# Designing a minibinder against a bacterial DUF6946 protein

The target is a bacterial DUF6946 domain-containing protein.

Target sequence: MEKKSRIFPFTTGVEDWQALLADPDRHWRKGYSARTLAYCWESSEELPEEVAQPFAESMDPLLANLQPVIGIPEFKVPLPGGRNSSQNDIFILSRSTAGPVCIMVEGKVSESFGPRVTDWLKNASEGKMKRLEFLLDSLGLTSLPDDTIRYQLLHRAVSAIITAEQFRAVAAVMLIHSFSRELVGWLDYSRFASLFEVEAVVGSLQKLSVSSKVPLFGVWVIGNHAFLEC

Starting binder sequence: MGFDLSEEDKEIILDKIVAFLKNNSDPSQVEQLLLVMLIVNPQEAFAYLESSDPESKKAFRKFLKKYVKKNRKALKQLIKDAIKRLKKQ

Every structure here, and every gain, loss or neutral effect, is a computed estimate rather than a measurement.

## Along binder helix 1

Trial 1 makes I12F/K16A/L75F in the starting binder. In helix 1, I12 grazes target R95 and K16 grazes target P100 and F167, while loop residue L75 rests on target F10. The result is a large predicted gain, and this becomes the parent sequence. F12 spreads across target V69, L93, S94, R95 and P100, A16 sits against target L93 and F167, and F75 meets target F8. The broad ring and its small neighbor probably cover this largely nonpolar patch better, though no change is tested alone.

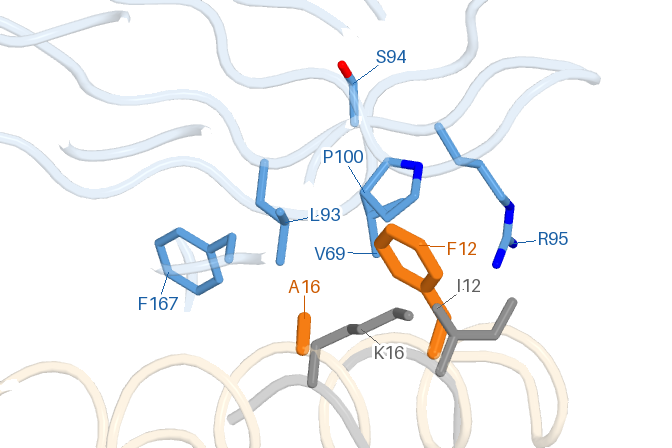
I12F/K16A beside target V69, L93, S94, R95, P100 and F167, with old side chains gray, new ones orange and target residues blue. Dashes in these pictures mark polar contacts in a single prediction; the description keeps to bonds found in a majority of the models.

Trial 2 tries I17V/A19T in helix 1, where I17 brushes target F167 and A19 lies against target R168. The pair is predicted to be neutral and is not kept. V17 remains marginal, and T19 adds contact with target F167, apparently too little to matter.

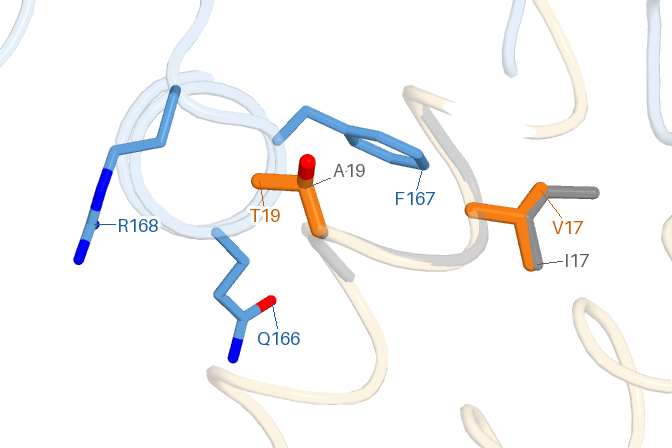
I17V/A19T near target Q166, F167 and R168.

## Helix 2 and neighboring positions

Trial 3 is L33F/L78I. Binder L33, in helix 2, touches target F167; L78, in helix 5, has no lasting hold on the target. The model finds binding about as likely as before, so the parent sequence stays. F33 reaches target I72, F75 and F91 as well as F167, while binder A16 loses target L93. A wider set of contacts does not necessarily help.

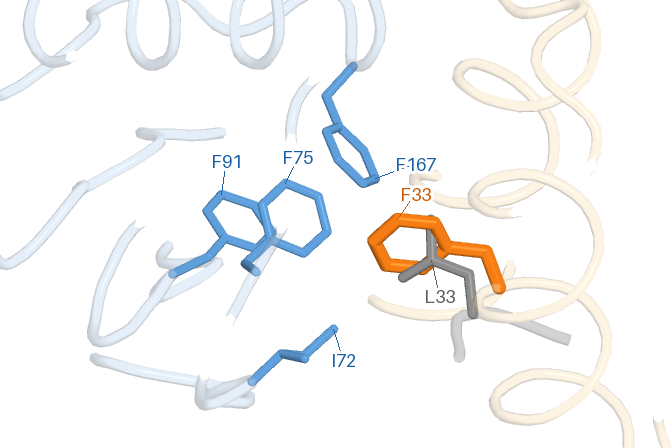
L33F among target I72, F75, F91 and F167.

Trial 4 combines I17R/I39V/V40A. Binder I17 skims target F167, I39 in helix 2 leans on target F8 and P9, and V40 makes no consistent contact. A large predicted loss rules the set out. The model cannot place this binder reliably, so there are no new contacts to read. A charge near a nonpolar patch, or poorer packing within the binder, could be responsible.

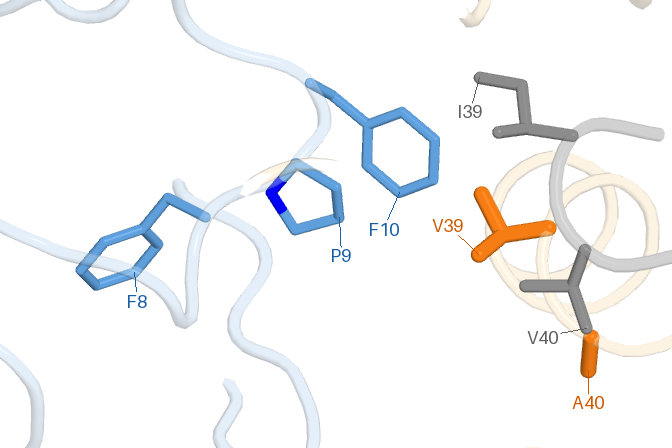
I39V/V40A with target F8, P9 and F10.

Trial 5 introduces D9E/F20I/R72K. In helix 1, D9 touches target V69 and forms a salt bridge with target R95, while F20 lies against target Q166 and F167 and shares a backbone hydrogen bond with Q166. Loop residue R72 grazes target T12 and D16. This binder is far less likely to bind, by the model, and is dropped. E9 pairs with target R6 instead of R95, I20 lacks the backbone bond, and binder L33 loses target F167. Both ends of the helix 1 contact seem disturbed.

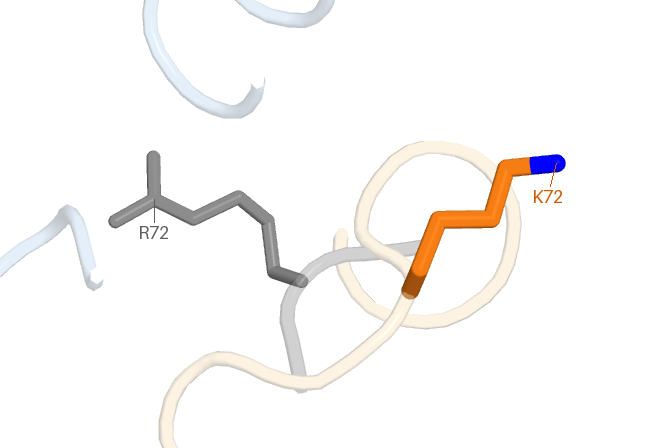
R72K, with the old binder laid onto the new pose and no target residue close enough to draw.

In trial 6, the changes are V36H/R72F. Binder V36, in helix 2, nestles among target F8, P9, F10 and I70, and R72 has only its light contacts. The pair is predicted to be strongly deleterious and is discarded. No dependable binding position emerges. A larger, polar histidine plausibly fits this hydrophobic site poorly, although R72F may contribute.

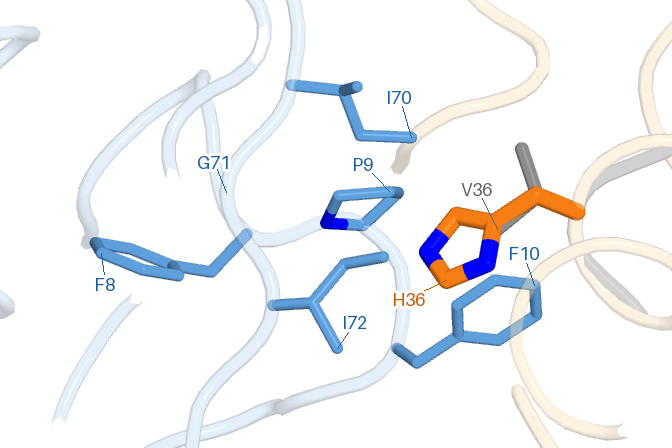
V36H with target F8, P9, F10, I70, G71 and I72.

## Helix 1, from target R95 to Q166

Trial 7 tests D9P/A16V. Binder D9 holds the salt bridge to target R95, and A16 contacts target L93 and F167. The predicted loss is large, and the parent sequence stands. P9 only grazes target V69, while V16 adds contact with target P100. Proline removes the charge and may distort the helix; valine, less suited to helices than alanine, could also be costly.

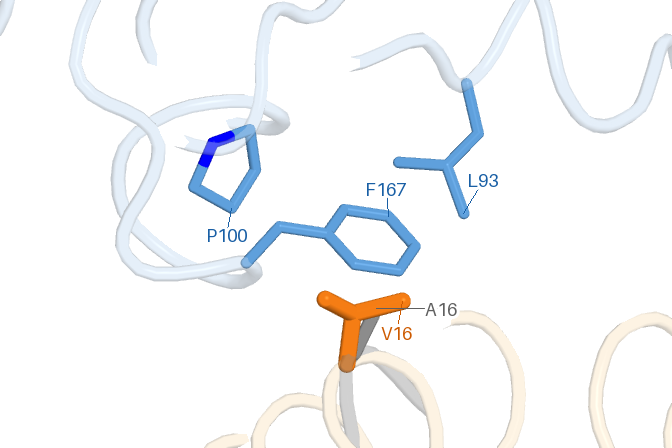
A16V beside target L93, P100 and F167.

Trial 8 pairs F20L/V40S, replacing the binder's ring at target Q166 and F167 and a valine without regular target contact. By the model, binding becomes much less likely, so neither is kept. L20 touches the same residues but lacks the backbone bond. The binder shifts, and its Q29 loses a hydrogen bond to the backbone of target K76. The ring may help seat the helix, though V40S could also unsettle the fold.

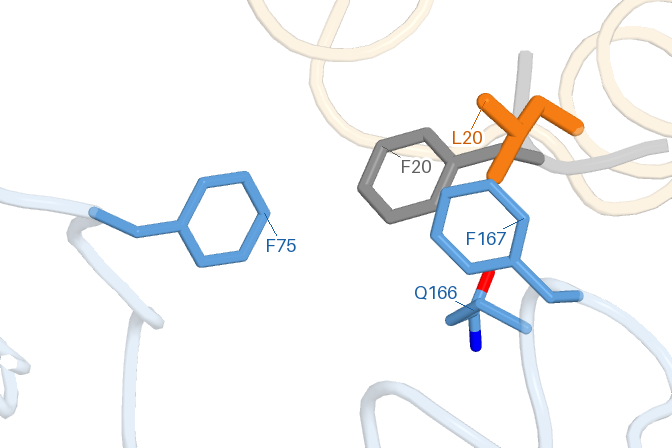
F20L near target F75, Q166 and F167.

Trial 9 applies D9Y/A19N/F20I to binder residues that contact target V69 and R95, R168, and Q166 and F167, respectively. Predicted to be highly deleterious, the set is dropped. Y9 touches target V69 and R95 without a salt bridge, N19 makes only glancing contacts, and I20 again lacks the backbone bond. Binder F12 also loses target V69, S94 and R95. All the substitutions tried at binder D9 or F20 accompany large predicted losses, suggesting that both help position helix 1, though neither is changed alone.

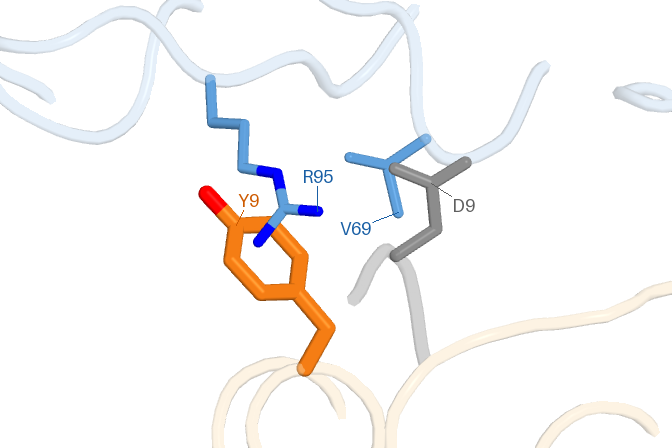
D9Y near target V69 and R95, with the old binder laid onto the new pose.

## The N-terminal loop and helices 2 and 4

Trial 10 makes L5F/L33M. Binder L5, in the N-terminal loop, just reaches target V69, and L33 touches target F167. The pair is predicted to be beneficial and becomes the new parent sequence. F5 lies against target P9 and I70, M33 keeps target F167, and binder F75 gains target P9, while A16 loses target L93. Aromatic rings often stack well on proline, making F5 a plausible source of the gain, but methionine's share cannot be separated.

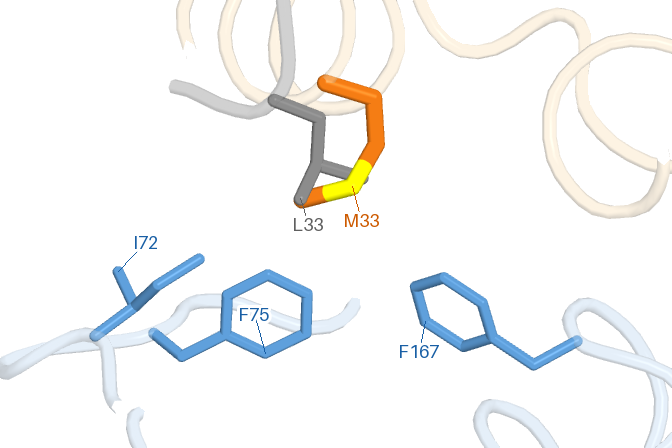
L33M beside target I72, F75 and F167.

Trial 11 turns to helix 4 with Y67I/K70F. Binder Y67 rests against target F10, and K70 brushes target A19. The outcome is a predicted loss, and the changes are set aside. I67 no longer holds the target, while F70 settles on target A19 and binder R72 gains target K3 and T12. These additions apparently fail to make up for the aromatic contact with target F10.

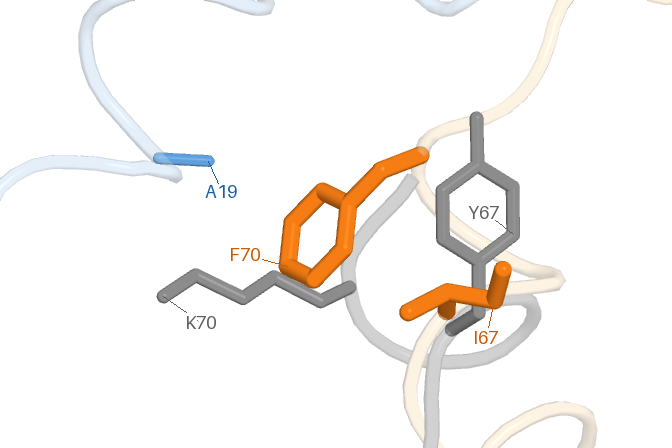
Y67I/K70F with target A19, the old binder laid onto the new pose.

## The binder's loops and flanking helices

Trial 12 is D4N/N24S/P54K. In the binder's loops, D4 grazes target R6 and N24 hydrogen-bonds to target Q166; P54, in helix 4, has no persistent target contact. The predicted effect is neutral, and the parent sequence is retained. N4 and K54 do not engage the target, and S24 loses the hydrogen bond, which therefore looks dispensable.

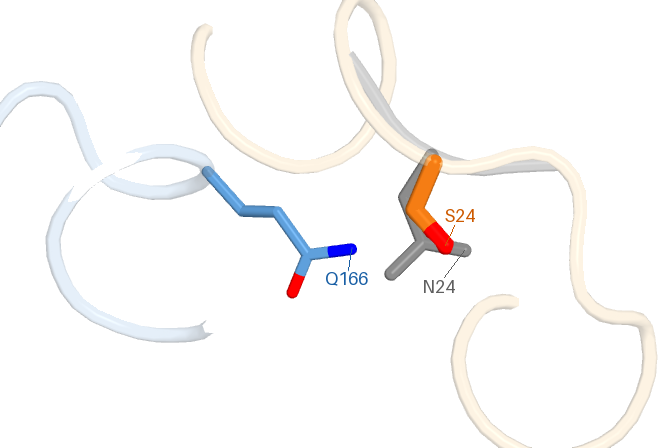
N24S next to target Q166.

Trial 13 takes D4N/N24S alone, altering the same contacts with target R6 and Q166. The binder is about as likely to bind as the parent sequence, by the model, and is not adopted. The contacts weaken as before, so P54K was probably not masking a cost.

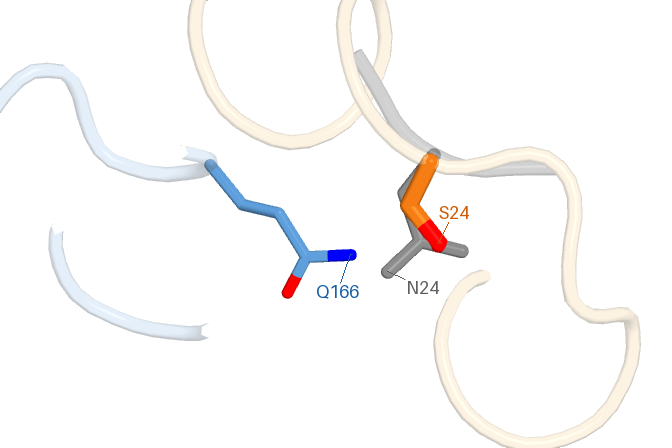
N24S and target Q166.

Trial 14 combines D4N/I39V/S51T. Binder D4 skims target R6, I39 now touches target F10, and S51 in helix 3 makes no stable contact. With no real predicted change, the parent sequence stays. V39 preserves the contact with target F10, while N4 and T51 remain unengaged. This tolerance points toward I17R or V40A in trial 4, although the parent sequence differed there.

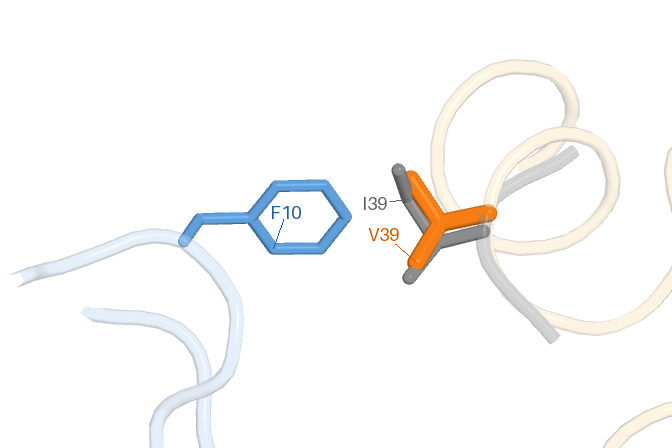
I39V against target F10.

Trial 15 tries F3L/E8D/Q32W. Binder F3 covers target R6, I7 and P9, E8 in helix 1 forms a salt bridge with target R95, and Q32 in helix 2 touches target I72. The set is predicted to be deleterious and is not kept. L3 loses its hold, D8 lacks the salt bridge, and W32 contacts target F10 instead of I72. Shorter side chains at 3 and 8 probably cannot reach as well, though the bulky tryptophan may share the blame.

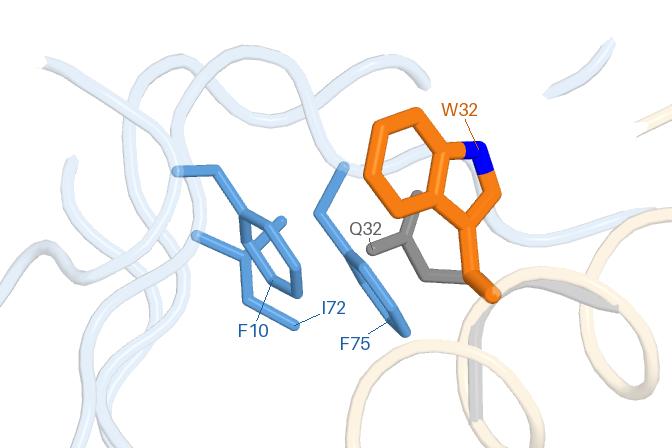
Q32W with target F10, I72 and F75.

## What the target wants

The best design is that of trial 10, carrying L5F/I12F/K16A/L33M/L75F, and it is far more likely to bind than the start, by the model.

Final binder sequence: MGFDFSEEDKEFILDAIVAFLKNNSDPSQVEQMLLVMLIVNPQEAFAYLESSDPESKKAFRKFLKKYVKKNRKAFKQLIKDAIKRLKKQ

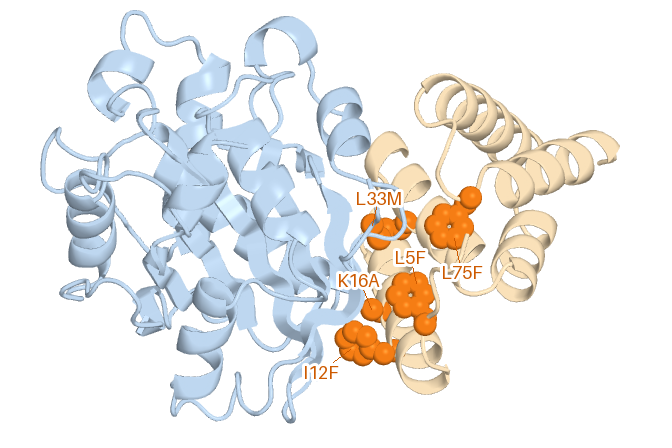
The final complex, with the target pale blue, the binder pale orange and side chains that differ from the start as orange spheres.

The predictions favor aromatic cover on the target's nonpolar patches: binder F12 across target V69, L93 and P100, binder F20 at target Q166 and F167, binder F3, F5 and F75 around target P9, and binder Y67 at target F10. They also favor a small residue at binder 16, compact hydrophobic residues at 36 and 39, and a nonpolar one such as methionine at 33. Binder E8 and D9 supply acids that reach target R95, whereas binder D4 and N24 tolerate modest substitutions.

The predictions argue against aliphatic replacements for binder F3, F20 or Y67, against disturbing the salt bridges to target R95, and against proline at binder 9, arginine at 17 or histidine at 36. Because these changes came in combinations, each individual preference remains an inference.